Side-chain preferences of a minibinder against a staphylococcal SMI1/KNR4 family protein

The surface covered by the binder on this Staphylococcus SMI1/KNR4 family protein spanned several strands and their neighboring helices and loops, mixing aromatic and aliphatic side chains with many acidic ones. All structures and binding outcomes described here came from computation, and none was measured.

Target sequence: MEFKKFGEMSKEKIKWLEQKYRVTFPNDYKQFLLGNNGGFFNIENMNKVPVDELNDNIYMEVLYGCDTPYDVTNIEYWMDEFESELIEESIIIGNDLSQGFLVLILLEGYEGVYFWDDGHNFESSNDEENTYFIAETFTNFLKKYNINNIDHMRI

Starting binder sequence: MTLREQLEELLAEFREAIARSGDIVREGKEFIDRLIEIVLGAKAASRSERRELFLLAYAAILGEIDDESDDAYFQVAEHGERKQQAVKKAQR

Modelled complex:
């Protein structure tokens, strides 16, 4: 599975995002943003991510960046639409093919990467229970990909 | 017709349309709209079946467009996302 990065995000832009959304990004996520500025996966391989709490898989499409060529691949696009529906200190960082979201929660006690099934695409989801833990860190989340050839990027 | 048969027919029509058309973005948007409509109307199928078949058809449509242009892919994907948001809001 090939990952096509959008480019590189500047340290200045990362700091601006942190201030705008009142969060402090973990170092592993910052390194990903600096080196890639988000990107997308070849959708024909349907990048499977098992989610234990869901008892099912989600399928990675895009990890978001900033100032990318497309509105729908920008963190700000989705945060401006959905920030009020998220718990404190959360950032929407990507999506899956079923149009749920990947969310990085930074609130103490809840830190991790989560799948947010805002559209209730899974039988277990409802207004009270629609956010599923995936991994403790962004790096651990990336390791859950069954992906060959993410090009030699250190995460 | 079953949901699977409807989606197979949709994909066959889509492939024919993009082979003839010089406007793959317009075709992509139209067929995404039809995909969403078909899946919303498939009340006999379970939520899991509707999700699985939607994902297969959605990936097939966007994959065909991505073979032509990354930019066309994301224009159609943006449309699809906005449409699904509109449907979610209408169901609330």
């Amino acid at each position: 599975m090939e990952f096509k990065k959008f480019g590189e995000m500047s340290k200045e832009k990362i700091k601006w995002l942190e201030q705008k959304y009142r969060v402090t990004f973990p170092n592993d996520y910052k390194q990903f943003l600096l080196g890639n500025n988000g990107g997308f996966f070849n959708i024909e391989n349907m990048n499977k991510v098992p989610v234990d709490e869901l008892n099912d898989n989600i399928y990675m499409e895009v990890l978001y960046g900033c100032d990318t060529p497309y509105d729908v691949t920008n963190i700000e696009y989705w945060m401006d639409e959905f920030e009020s529906e998220l718990i404190e200190e959360s950032i929407i960082i990507g999506n899956d093919l079923s149009q749920g979201f990947l969310v990085l929660i930074l609130l103490e006690g809840y830190e991790g990467v989560y799948f947010w099934d805002d559209g209730h695409n899974f039988e277990s989801s409802n207004d009270e229970e629609n956010t599923y833990f995936i991994a403790e860190t962004f790096t651990n989340f990336l390791k859950k990909y069954n992906i060959n050839n993410i090009d030699h990027m250190r995460i | 017709m079953t949901l699977r048969e409807q989606l197979e027919e949709l994909l066959a029509e889509f492939r024919e349309a993009i082979a003839r058309s010089g406007d793959i973005v317009r075709e992509g948007k139209e067929f995404i709209d039809r995909l969403i409509e078909i899946v919303l109307g498939a009340k006999a199928a379970s939520r899991s079946e509707r999700r699985e078949l939607f994902l297969l058809a959605y990936a097939a449509i966007l994959g065909e467009i991505d073979d032509e242009s990354d930019d066309a892919y994301f224009q159609v994907a943006e449309h699809g996302e906005r449409k699904q948001q509109a449907v979610k809001k209408a169901q609330r």

The 92-residue binder met the target through its third and fourth helices. Each mutant was compared with the working design, the best variant up to that point.

(1) The first mutant combined L56A, A59S and R92E. Binder A59 had rested against target I43, while L56 and R92 only grazed target M46 and E85, respectively. The predicted effect was negative. No reliable bound arrangement emerged, so contacts could not explain the result.

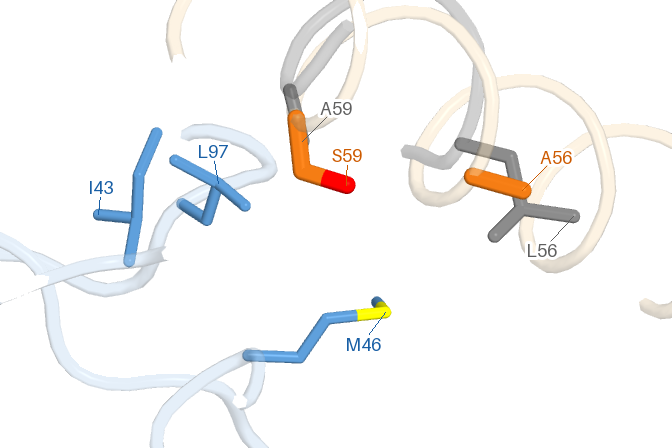
Binder A59S and L56A near target I43, M46 and L97, with old side chains gray, new ones orange and target residues blue. The close-ups each come from a single predicted structure, whose polar contacts are dashed; the text counts only contacts that most of the models share.

(2) Q84Y replaced a helix 4 glutamine that lay against target Q99. The predicted effect was strongly positive, and this mutant became the working design. Tyrosine kept that contact and added a hydrogen bond to target N121, suggesting that its long, hydroxyl-tipped ring could bridge the two residues.

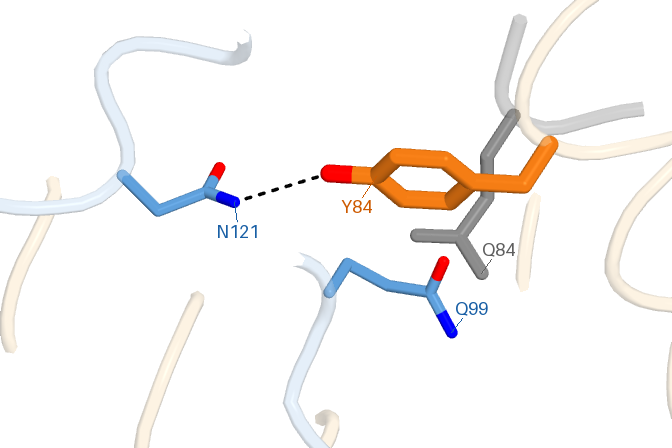
Binder Q84Y with target Q99 and N121.

(3) F74L altered a helix 4 ring nestled among target F40, V62, Y70 and T73. This substitution had a large negative predicted effect. Leucine reached only F40 and Y70 of that group, so it probably filled the largely hydrophobic patch less completely.

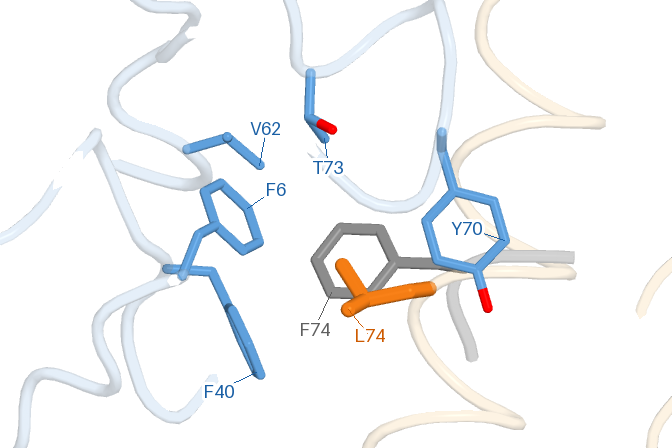
Binder F74L among target F6, F40, V62, Y70 and T73.

(4) G63Y was paired with Y84V. The helix 3 glycine had scarcely met target I43, whereas binder Y84 had engaged target Q99 and N121. Together they were predicted to have a strongly negative effect. Binder Y63 lay against target I43 and E44, and V84 retained only target Q99. Losing the tyrosine's reach at position 84 was a plausible cause, although neither substitution was isolated.

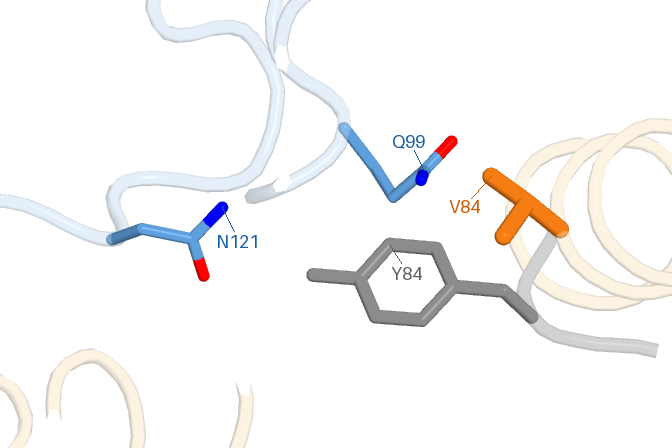
Binder Y84V beside target Q99 and N121.

(5) R51H exchanged a helix 3 arginine that formed a salt bridge with target D56 and leaned on target N121 and F122. The predicted effect was negative and large. Histidine merely brushed target S98, presumably being too short and too weakly charged to maintain the ion pair.

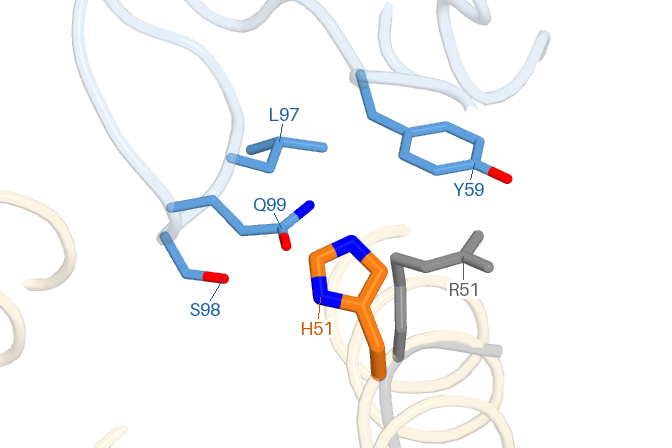
Binder R51H near target Y59, L97, S98 and Q99, with the old binder overlaid on the new pose.

(6) G63I and Y73V changed the glycine bordering target I43 and a helix 4 tyrosine that touched the same residue and hydrogen-bonded to target E61. A strongly negative effect was predicted. Binder I63 met target I43, but V73 had no stable partner. Loss of the tyrosine's packing and hydroxyl may have been responsible, though added bulk at position 63 could also have contributed.

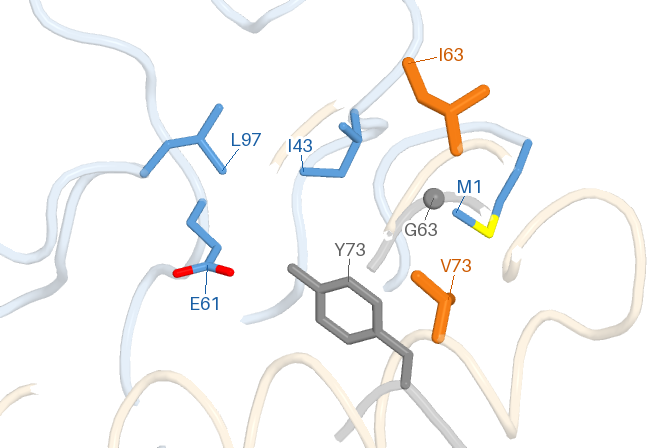
Binder Y73V and G63I with target I43, E61 and L97.

(7) D70Y removed a helix 4 aspartate that paired with target K4 and contacted target F40. Its predicted effect proved strongly negative. The tyrosine still touched target F40 but could not supply a countercharge for the lysine, a likely cost. Farther away, binder R47 and S48 lost bonds to target E123.

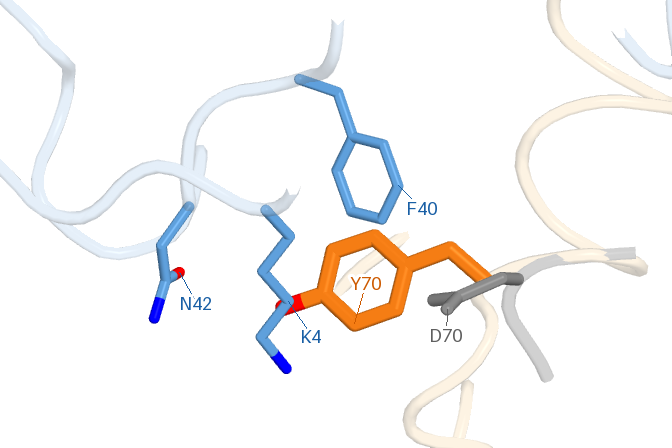
Binder D70Y near target K4, F40 and N42.

(8) E81R reversed a charge on helix 4, where the glutamate had touched target V72 and W78, hydrogen-bonded to target N95 and sat near the similarly charged target E61. The effect on predicted binding was strongly negative. Arginine spread across target W78, N95, Q99 and F101, hydrogen-bonding to Q99 without pairing with E61. Its bulky end may have fitted poorly, as several helix 3 contacts disappeared.

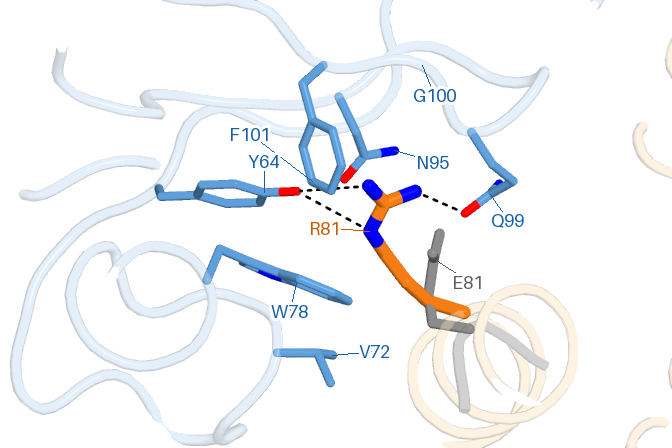
Binder E81R among target V72, W78, N95, Q99 and F101.

(9) F54S, L62S and A77L were introduced together. On helix 3, F54 had covered target S98 and Q99 and L62 had skimmed target I43 and E61; on helix 4, A77 had just reached target E61. The combination had a large negative predicted effect. Binder S62 and L77 contacted target I43 and E61, respectively, but S54 held no lasting contact. The missing ring offered one explanation, inseparable here from the other substitutions.

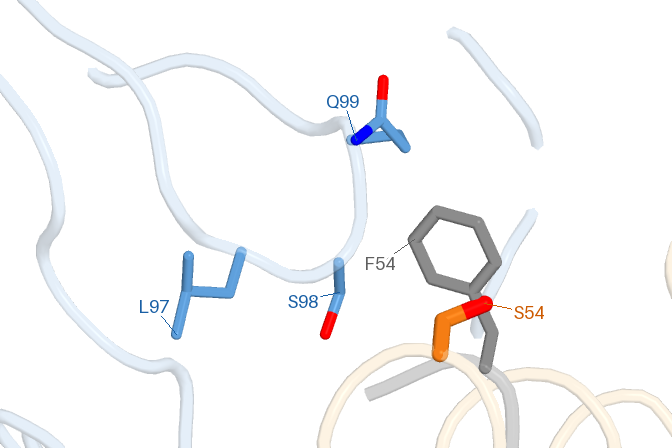
Binder F54S beside target L97, S98 and Q99.

(10) This mutant carried D66N, F74Y and Y84L. Binder D66, on helix 3, had grazed target N42, F74 had occupied the patch around target F40, and Y84 had bridged target Q99 and N121. The predicted effect was strongly negative. Binder N66 hydrogen-bonded to target E44, Y74 touched only target K4 and F40, and L84 kept only target Q99. Either aromatic position could have contributed, as could the hydrogen bonds lost by binder R47.

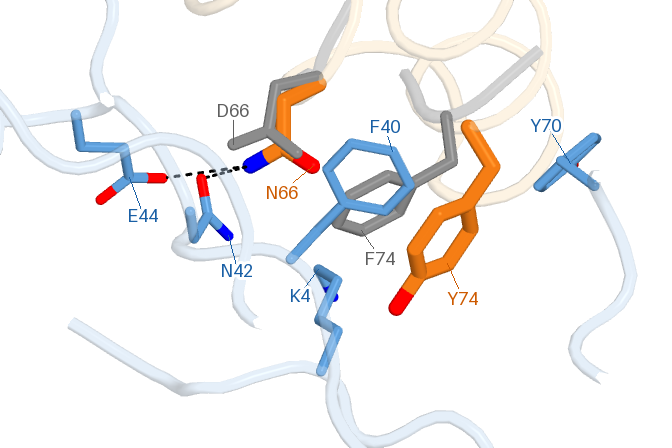
Binder F74Y and D66N with target K4, F40, N42, E44 and Y70, the old binder superposed on the new pose.

(11) Y84T alone replaced the tyrosine spanning target Q99 and N121. A large negative effect was computed. Threonine both touched and hydrogen-bonded to target Q99 but did not reach N121. Alongside the glutamine, valine and leucine variants, this suggested that contact with target Q99 was not enough and that the ring's size and reach mattered.

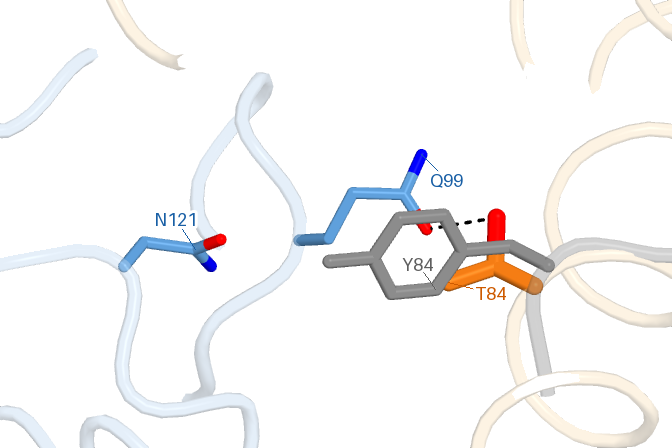
Binder Y84T with target Q99 and N121.

(12) R51F put a ring in place of the arginine that engaged target D56, N121 and F122. The predicted effect was markedly negative. Phenylalanine settled against target L97 and S98, the binder shifted, and its R47 lost hydrogen bonds to the target loop. As with histidine, the result pointed to a need for a long, positively charged side chain.

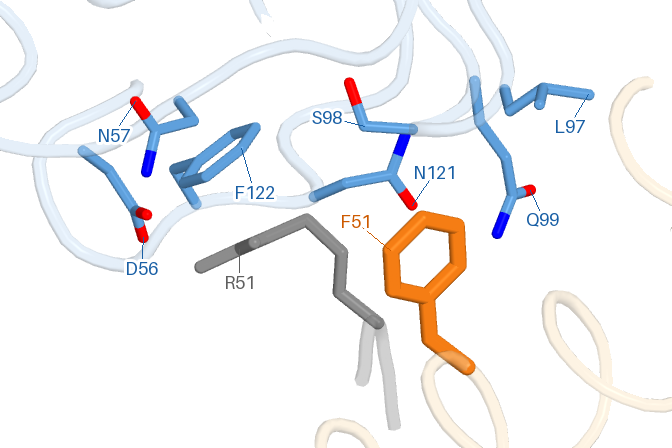
Binder R51F among target D56, L97, S98, N121 and F122.

(13) L55I and D67R both lay on helix 3. The leucine had contacted target M46, Y59, L97 and S98, while the aspartate had no consistent partner. The predicted effect was positive, and both substitutions entered the working design. Isoleucine kept all those contacts except target M46, and arginine formed a salt bridge with target E44. Binder Y58 also gained a hydrogen bond to target E61. Better charge matching seemed a likely reason, although neither substitution was tested alone.

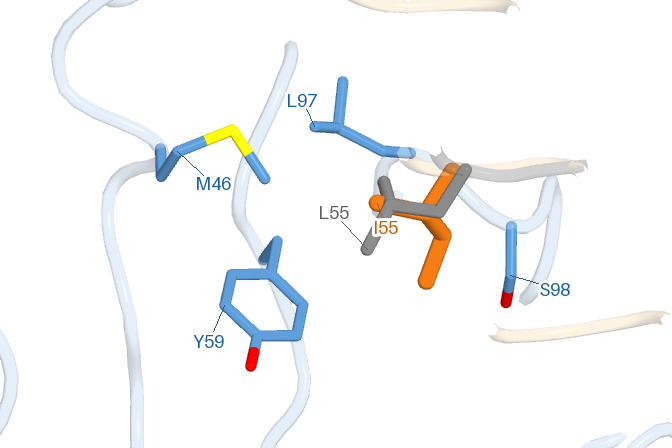
Binder L55I with target M46, Y59, L97 and S98.

(14) A59G accompanied E78W and E81D. Binder A59 had touched target I43; E78, on helix 4, had contacted target V72 and bonded to the backbone of target D71 despite their like charges; and binder E81 had engaged target V72, W78 and N95. Their joint predicted effect was strongly negative. Tryptophan covered target V62, Y70, V72 and T73, but glycine nearly lost target I43, and aspartate gave up target V72 and W78 while remaining near target E61. These losses perhaps outweighed the added packing.

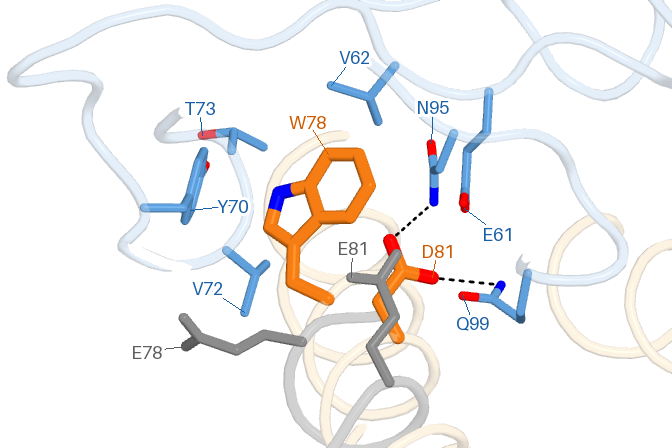
Binder E78W and E81D among target E61, V62, Y70, V72, T73, N95 and Q99.

(15) D66Q, F74L and E81K replaced the aspartate skirting target N42, the ring on the target F40 patch and the glutamate near target E61. A positive effect was predicted, and all three were carried forward. Glutamine hydrogen-bonded to the backbone of target F41 and I43, and leucine contacted target F6, F40 and Y70. Unlike arginine earlier, lysine paired with target E61 while retaining target V72, W78 and N95. Because F74L alone had been unfavorable, the other substitutions may have compensated for it.

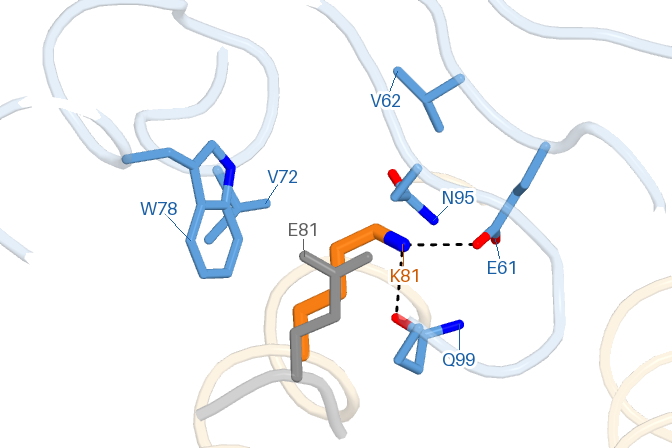
Binder E81K with target E61, V62, V72, W78, N95 and Q99.

Mutant 15 ranked best overall, with predicted binding far better than that of the start. It carried L55I, D66Q, D67R, F74L, E81K and Q84Y.

Final binder sequence: MTLREQLEELLAEFREAIARSGDIVREGKEFIDRLIEIVLGAKAASRSERRELFILAYAAILGEIQRESDDAYLQVAEHGKRKYQAVKKAQR

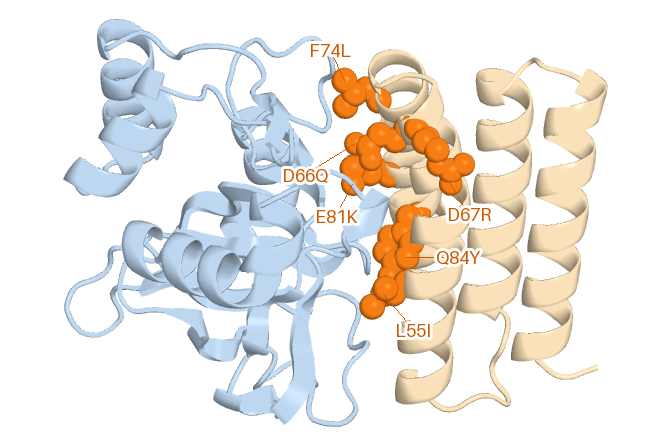
The final complex, with the target pale blue, the binder pale orange and side chains differing from the start as orange spheres.

Taken together, the predictions favored binder charges placed opposite specific partners: R51 at target D56, D70 at target K4 and, with support only from combined substitutions, R67 at target E44 and K81 at target E61. They also favored tyrosine at binder position 84 against target Q99, although its bond to target N121 was absent from the final model. Binder F54, I55, Y58 and Y73 supplied packing, while R47 and Q66 hydrogen-bonded to the target backbone. Position 74 suited a hydrophobic side chain, with phenylalanine preferred to leucine in the only direct comparison. The predictions argued against shrinking the aromatics at binder position 84 and, less certainly, 54 and 73, against trading the salt bridges at 51 and 70 for rings, and against treating arginine as equivalent to lysine at 81.